Interviewer: The target is cytokinin riboside 5'-monophosphate phosphoribohydrolase from Mesangiospermae: MARQADAFIALPGGYGTLEELLEVITWAQLGIHDKPVGLLNVDGYYNSLLSFIDKAVDEGFIAPSARHIIVSAQNAQELLSKLEV

The starting antibody Fv, with heavy (H:) and light (L:) chains each numbered sequentially, is: VH: EVQLQQSGAELVKPGASVKLSCTASGFSFKGKIMHWVKQRPEQGLEWIGRIDTKNGDTKYDPKFQGKATITADTSSNAAYLQLSSLTSEDTAVYFCARGEDFFMYWGQGTLVTVSS VL: DIVLTQSPASLAVSLGQRATISCRASESLDDKGNSMLHWYQQKPGQPPKLLIYRADILDSGIPTRFSGSGSRTDFTLTINPVEADDVATYYCQQLDEESSAFGGGTKLEIK

Structure prediction before any mutation:
Amino acid sequence: MARQADAFIALPGGYGTLEELLEVITWAQLGIHDKPVGLLNVDGYYNSLLSFIDKAVDEGFIAPSARHIIVSAQNAQELLSKLEV
Amino acid sequence: EVQLQQSGAELVKPGASVKLSCTASGFSFKGKIMHWVKQRPEQGLEWIGRIDTKNGDTKYDPKFQGKATITADTSSNAAYLQLSSLTSEDTAVYFCARGEDFFMYWGQGTLVTVSS
Amino acid sequence: DIVLTQSPASLAVSLGQRATISCRASESLDDKGNSMLHWYQQKPGQPPKLLIYRADILDSGIPTRFSGSGSRTDFTLTINPVEADDVATYYCQQLDEESSAFGGGTKLEIK
Repeated sequence: MARQADAFIALPGGYGTLEELLEVITWAQLGIHDKPVGLLNVDGYYNSLLSFIDKAVDEGFIAPSARHIIVSAQNAQELLSKLEV
Repeated sequence: EVQLQQSGAELVKPGASVKLSCTASGFSFKGKIMHWVKQRPEQGLEWIGRIDTKNGDTKYDPKFQGKATITADTSSNAAYLQLSSLTSEDTAVYFCARGEDFFMYWGQGTLVTVSS
Repeated sequence: DIVLTQSPASLAVSLGQRATISCRASESLDDKGNSMLHWYQQKPGQPPKLLIYRADILDSGIPTRFSGSGSRTDFTLTINPVEADDVATYYCQQLDEESSAFGGGTKLEIK
């Protein structure tokens, strides 16, 4: 997983990437950091994960405010743009 | 399996009221956001309003303030849409939908026909 | 209130070709880096079906020939290649804590 100065970015990857991704999301929920977490969703690689997370929001396991920790885009330029806001 | 089952078609007279139901199954109903959407014949979709089933909080499109009343009953797993003072402009299919940030699940729709 | 303007109102596309549908919002739909713009497909006699949410995330089970792009006020739904099963009306939707709005719809036909 790559880091930018003010954000965390997950590239396409396997279980190790997912473990690190969920760890930094949890740190944001606990207030350990306030940086956004970006998913580089090339060719929709993370679509199923994002769908699961949004179902968890809908079911009440994830607060709607916590959903905003995660942003995604299908290319690096767009993702970096979303992370600057 | 998540399902939203809506009540049957209604034929009503102008000036009357009607109450439509949307019964949920396959999920825990309490703590969900339930929405109502209007679609006139051959027309687009119009959001009416929503209810948070956790606390009964409602929000409405200003266009439907005074026309629509949304309620929910967690003991029967149902959301309701009441339409008052019906006119021909209220002839439409009415959908219920569930979702926090987007409408993940939809009911099959209920046709309401207002005619003299 | 937020207004969504879809264009075109209808289009006819040959099988195997690309269809492009635009949705423009009267104000930015971005909230903390997330675009709160969603796309639905509706066939006659059926309820709408979610295709894409948050501008570019494909819902589970939707074919990869559907894609979404855009941010802030300008959003696009692309169908490539168009298949016969895609004949439907497509709607964009904005949803926030206060309200929701739908675009006027785009009817896709096969020519």

Designer: Every structure and binding effect here is predicted, and none of these binders has been made or tested.

Interviewer: Do H:R98Y and L:R54Y do anything to binding at all?

Designer: Yes, they are predicted to weaken it. Arginines in CDR-H3 and CDR-L2 give way to neutral aromatics. Neither the start nor this variant docks convincingly, so contacts can't explain the drop.

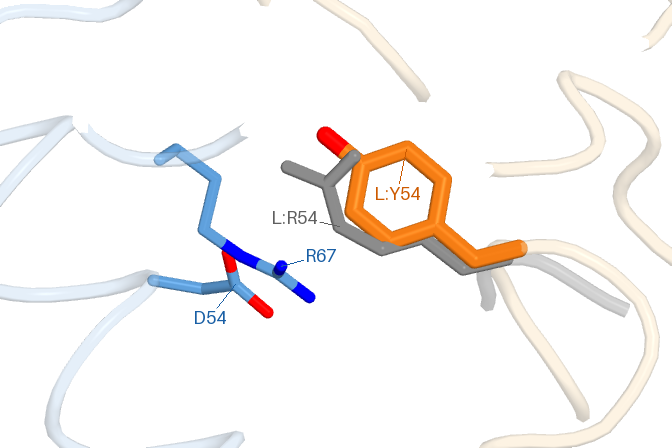
L:R54Y beside target D54 and R67, with the old side chain gray, the new one orange and target residues blue. Throughout, dashed lines are the polar contacts of just the one model drawn; the text counts only contacts that most of the models share.

Interviewer: What verdict would you give L:N34L with L:I57L?

Designer: Unfavourable; computed binding goes down. CDR-L1 loses a polar amide and CDR-L2 trades one greasy shape for another. With the pose still uncertain, the cause is unclear.

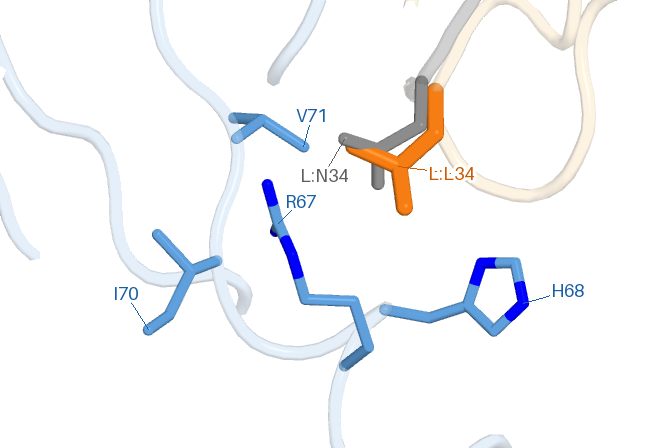
L:N34L with target R67, H68, I70 and V71.

Interviewer: How does binding shift, if at all, with H:F102P and L:K32Y?

Designer: It shifts downward in the prediction. Proline constrains the CDR-H3 backbone and tyrosine removes a CDR-L1 charge, but there is no reliable complex in which to judge either.

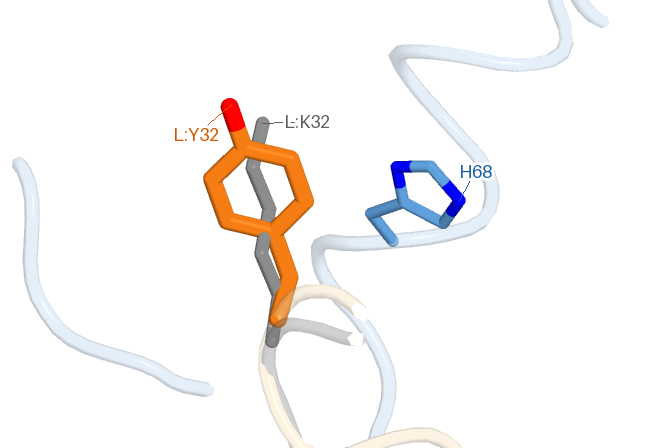
L:K32Y near target H68.

Interviewer: Is H:G31V with L:D31F an improvement over the running best?

Designer: Yes, a predicted improvement, and both are kept. A credible pose emerges, with L:F31 in CDR-L1 lying against target H68, whose ring may suit an aromatic neighbour. H:V31 makes no consistent contact, though it could stiffen CDR-H1, so the credit can't be divided.

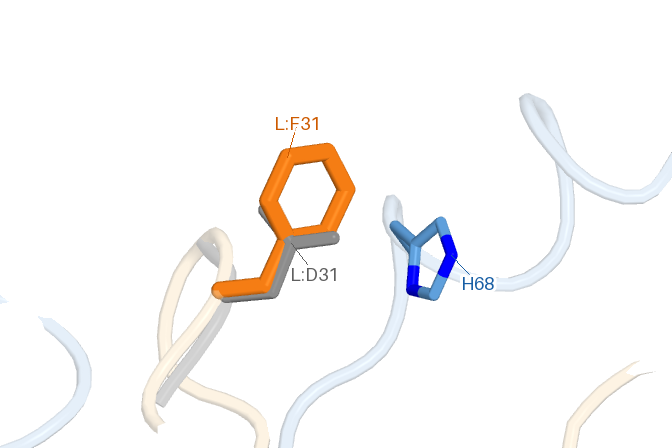
L:D31F beside target H68.

Interviewer: Describe how L:Y53F with L:S60K binds compared with the running best.

Designer: Much more weakly, as modelled. Framework residue L:Y53 rests against target D54 and hydrogen-bonds to it and to the S51 backbone, while L:S60 in CDR-L2 grazes S51. The variant has no dependable pose. Phenylalanine keeps the bulk without the hydroxyl, and lysine adds length and charge; either could be responsible.

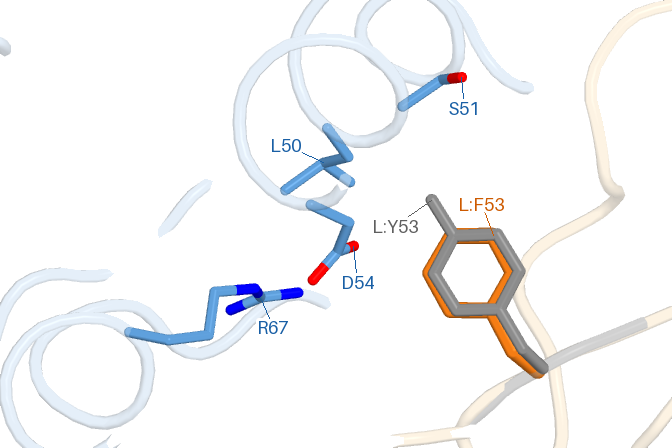
L:Y53F, with the variant laid onto the earlier design's pose, among target L50, S51, D54 and R67.

Interviewer: Do H:S28N and H:F102N affect binding at all?

Designer: Yes, they are expected to weaken it. H:S28 in CDR-H1 only brushes target E59, whereas H:F102 lies against D54. Docking becomes uncertain, perhaps because a small amide can't replace the ring's broad surface.

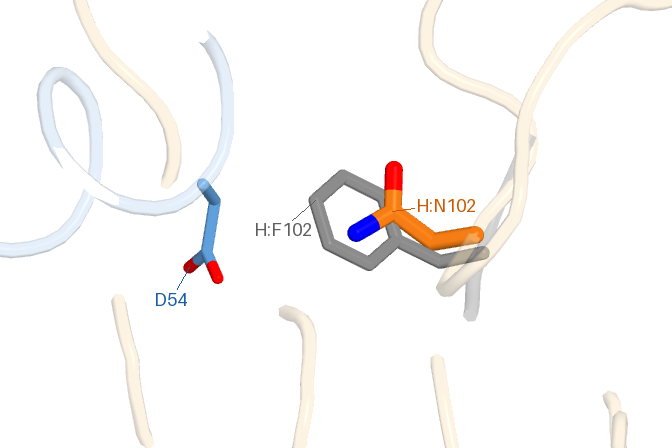
H:F102N beside target D54.

Interviewer: What is your verdict on H:D101Y with L:D56Y?

Designer: Strongly unfavourable; predicted binding falls steeply. Both aspartates sit near target acids, H:D101 by D54 and L:D56 by E78, so removing them might look helpful. But L:D56 also forms a salt bridge with target K82 and a backbone hydrogen bond to Q74. With the two bulky tyrosines, no clear pose survives.

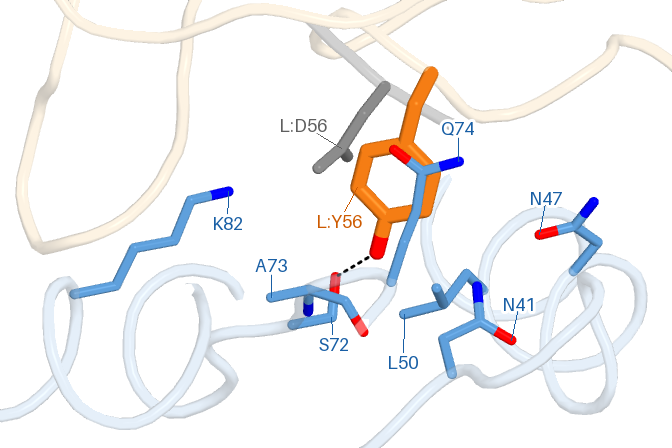
L:D56Y among target N41, N47, L50, S72, A73, Q74 and K82.

Interviewer: Can you tell me how binding shifts with H:F27K and L:N34T?

Designer: It hardly shifts in the prediction, and the running best stays. H:F27 leans on target E59 and F61, while the lysine just skims E59. L:T34 lightly touches target I70 and V71, lacking the asparagine's hydrogen bond to the I70 backbone. H:F29 may compensate, since it now meets E59 and hydrogen-bonds to it through its own backbone.

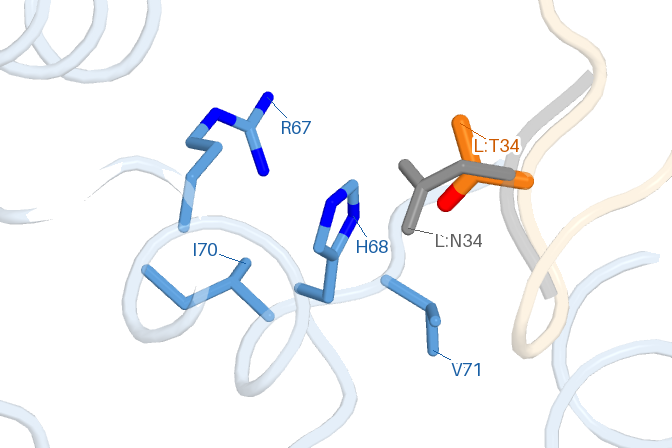
L:N34T with target R67, H68, I70 and V71.

Interviewer: Does H:F102R with L:D56N improve on the running best?

Designer: No, it's predicted to be a long way backward. Arginine could in principle pair with target D54, where the phenylalanine sits, but the model finds no trustworthy pose. Asparagine keeps the shape of L:D56 without the charge that attracts target K82. Both positions have now lost with two different replacements, though never alone.

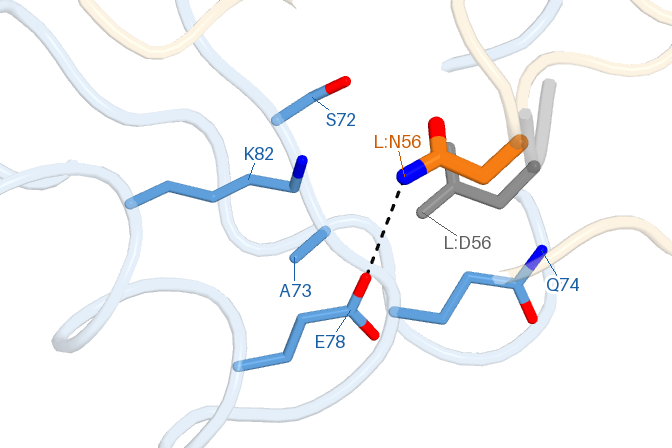
L:D56N with target S72, A73, Q74, E78 and K82.

Interviewer: How does L:G33R with L:D59W bind compared with the running best?

Designer: More tightly, by prediction, and both carry forward. In CDR-L1, glycine only grazes target V71 and K82. Arginine stretches across P36, V71 and V85 and hydrogen-bonds to the backbone of K82 and L83, at a helix end where free carbonyls typically welcome a positive donor. In CDR-L2, tryptophan covers target S51 and K55, where aspartate had no lasting contact. Together these seem to outweigh L:N34 losing its bond to target I70.

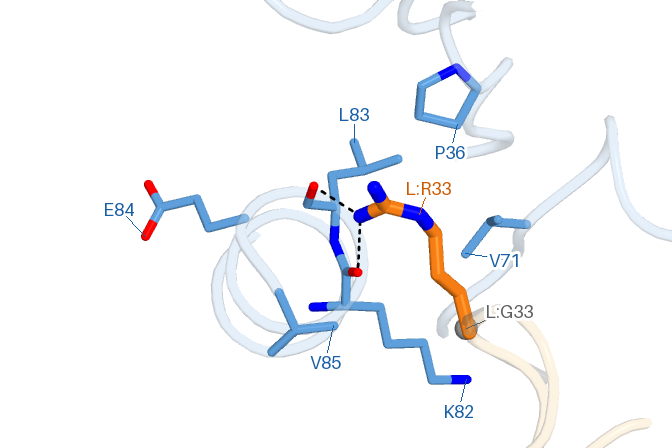
L:G33R among target P36, V71, K82, L83, E84 and V85.

Interviewer: Do H:S28K and H:M104W do anything to binding?

Designer: Yes, they weaken it in the model. H:K28 loses the serine's faint touch on target E59. In CDR-H3, H:M104 lies along target D54, K55 and D58; tryptophan keeps the latter two and hydrogen-bonds to D58, but leaves D54. H:F29 and H:E100 gain contacts, yet H:D101 now sits near target D54, and that repulsion may contribute.

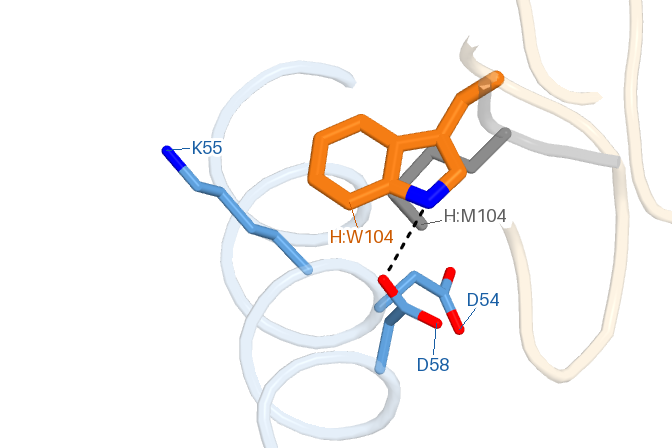
H:M104W against target D54, K55 and D58.

Interviewer: What verdict do H:R98H and H:M104Y get?

Designer: Very unfavourable; computed binding drops sharply, and the pose is no longer reliable. H:R98 forms a salt bridge with target D58, which a shorter, mostly neutral histidine is unlikely to sustain. Tyrosine also puts a rigid ring where flexible methionine follows the helix surface.

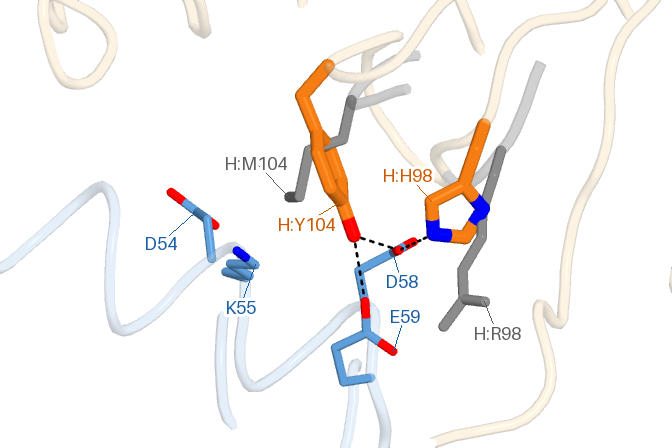
H:M104Y and H:R98H with target D54, K55, D58 and E59.

Interviewer: Which way does binding shift, if at all, with H:Y105T and L:L58K?

Designer: Downward, according to the prediction. Threonine in CDR-H3 gives up the tyrosine's light contact with target K55 and D58. Lysine in CDR-L2 brushes target N47 and S51, as leucine does. H:S28, H:E100 and L:R33 even gain interactions, so the contacts don't really account for the loss.

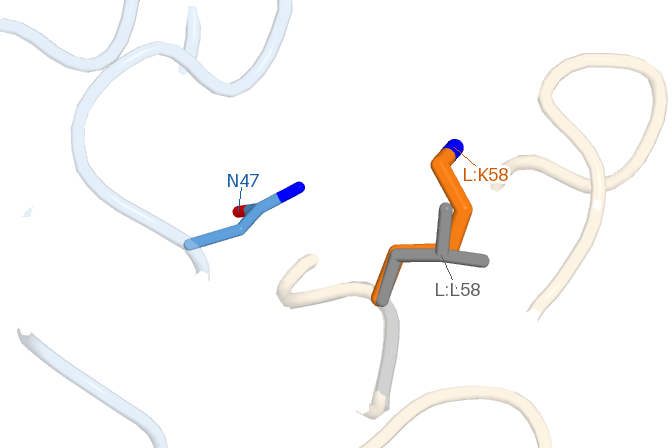
L:L58K near target N47.

Interviewer: Is L:R33I with L:L58N an improvement over the running best?

Designer: No, it's a predicted setback. Isoleucine merely skims target H68, giving up the arginine's hydrophobic patch and backbone hydrogen bonds. L:N58 stays marginal, by target N47. H:F29 also leaves target F61, and L:K32 leaves H68. The missing arginine looks the likelier cause.

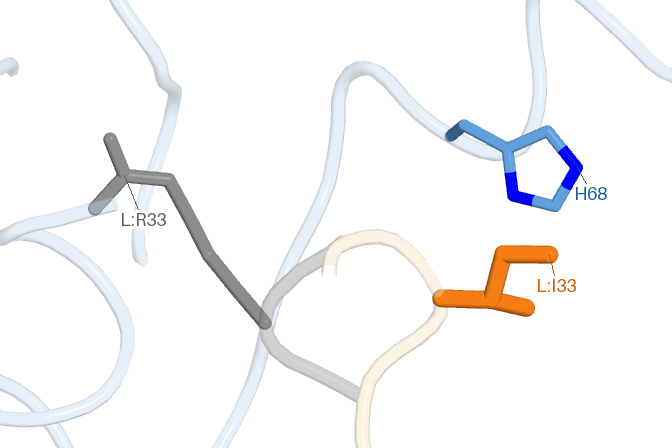
L:R33I near target H68, with the old binder laid onto the new pose.

Interviewer: Describe how H:M104H with L:R33A binds relative to the running best.

Designer: More weakly, as computed. Histidine keeps only a slight touch on target D58 from methionine's stretch of helix, and H:D101 again approaches target D54. Alanine still meets target V71, but it is too short for P36 and V85 and has no side-chain donor for the helix end.

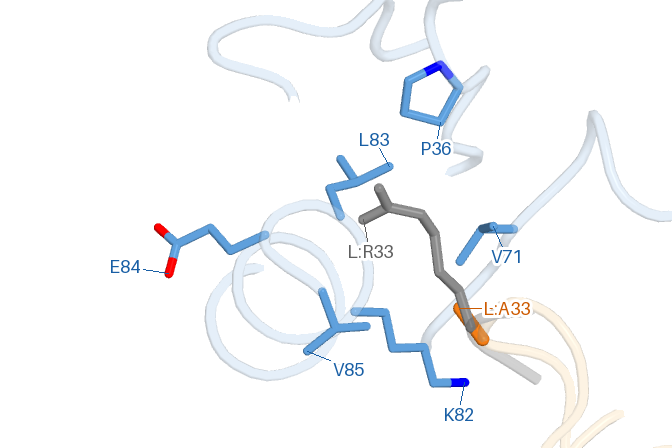
L:R33A with target P36, V71, K82, L83, E84 and V85.

Interviewer: Do L:Y53T and L:L58N do anything to binding at all?

Designer: Yes, they are predicted to strengthen it greatly, and both are kept. Threonine only grazes target D54, giving up the tyrosine's hydrogen bonds to it and to the L50 and S51 backbone. L:N58 brushes N47 and S51, much like leucine. The gains lie elsewhere: L:R33 settles against target K82, L:N34 regains its bond to the I70 backbone, and L:I57 meets N47.

A smaller residue at L:53 may let the light chain seat better, which phenylalanine would not allow. The tyrosine's hydrogen bonds appear dispensable, though neither substitution is isolated.

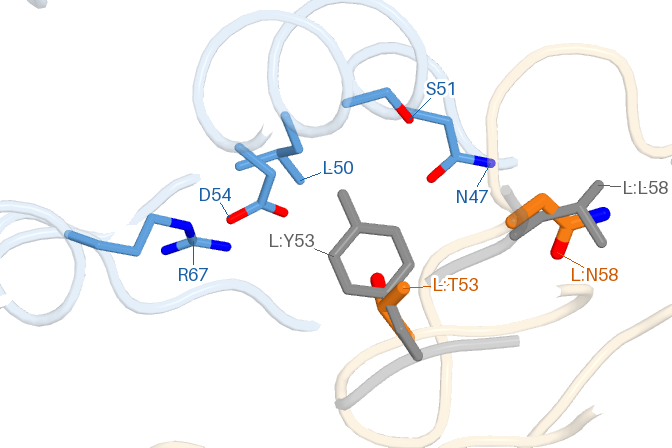
L:Y53T and L:L58N with target N47, L50, S51, D54 and R67.

Interviewer: Which design is best overall?

Designer: That one, carrying H:G31V, L:D31F, L:G33R, L:Y53T, L:L58N and L:D59W. It is predicted to bind far better than the start, with moderate confidence in the interface. Its sequence is: VH: EVQLQQSGAELVKPGASVKLSCTASGFSFKVKIMHWVKQRPEQGLEWIGRIDTKNGDTKYDPKFQGKATITADTSSNAAYLQLSSLTSEDTAVYFCARGEDFFMYWGQGTLVTVSS VL: DIVLTQSPASLAVSLGQRATISCRASESLDFKRNSMLHWYQQKPGQPPKLLITRADINWSGIPTRFSGSGSRTDFTLTINPVEADDVATYYCQQLDEESSAFGGGTKLEIK

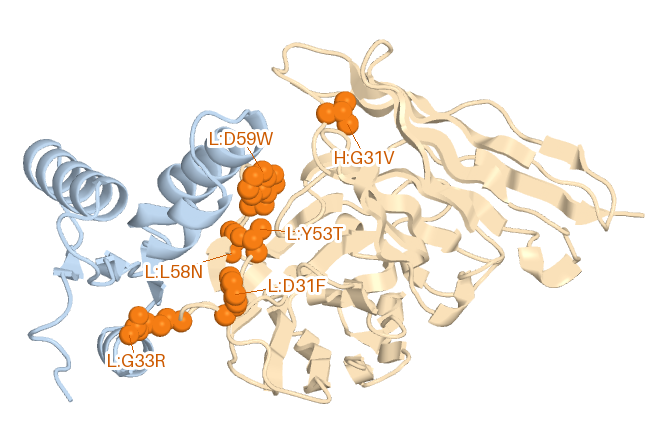
The whole final complex, with the target pale blue, the binder pale orange and side chains that differ from the start as orange spheres.

Interviewer: What does this target want from a binder?

Designer: The predictions favor covering the target helix from N47 to E59 with both charge and nonpolar surface. H:R98 pairs with target D58, and L:R54 with D54. Around them, flexible H:M104, aromatic H:F29, H:F102 and L:W59, and aliphatic L:I57 lie against the helix.

On the neighbouring patch, they favor a long, positive hydrogen-bond donor at L:33, spanning target P36, V71 and V85 and reaching the K82 backbone. L:K32 rests on target H68, L:N34 bonds to the I70 backbone, and L:D56 holds Q74. Small polar residues at L:53 and L:58 do well together.

Since every substitution comes paired, the cautions are tentative: avoid rings at H:104, shorter nonpolar side chains at L:33, and replacing H:R98, H:F102 or L:D56.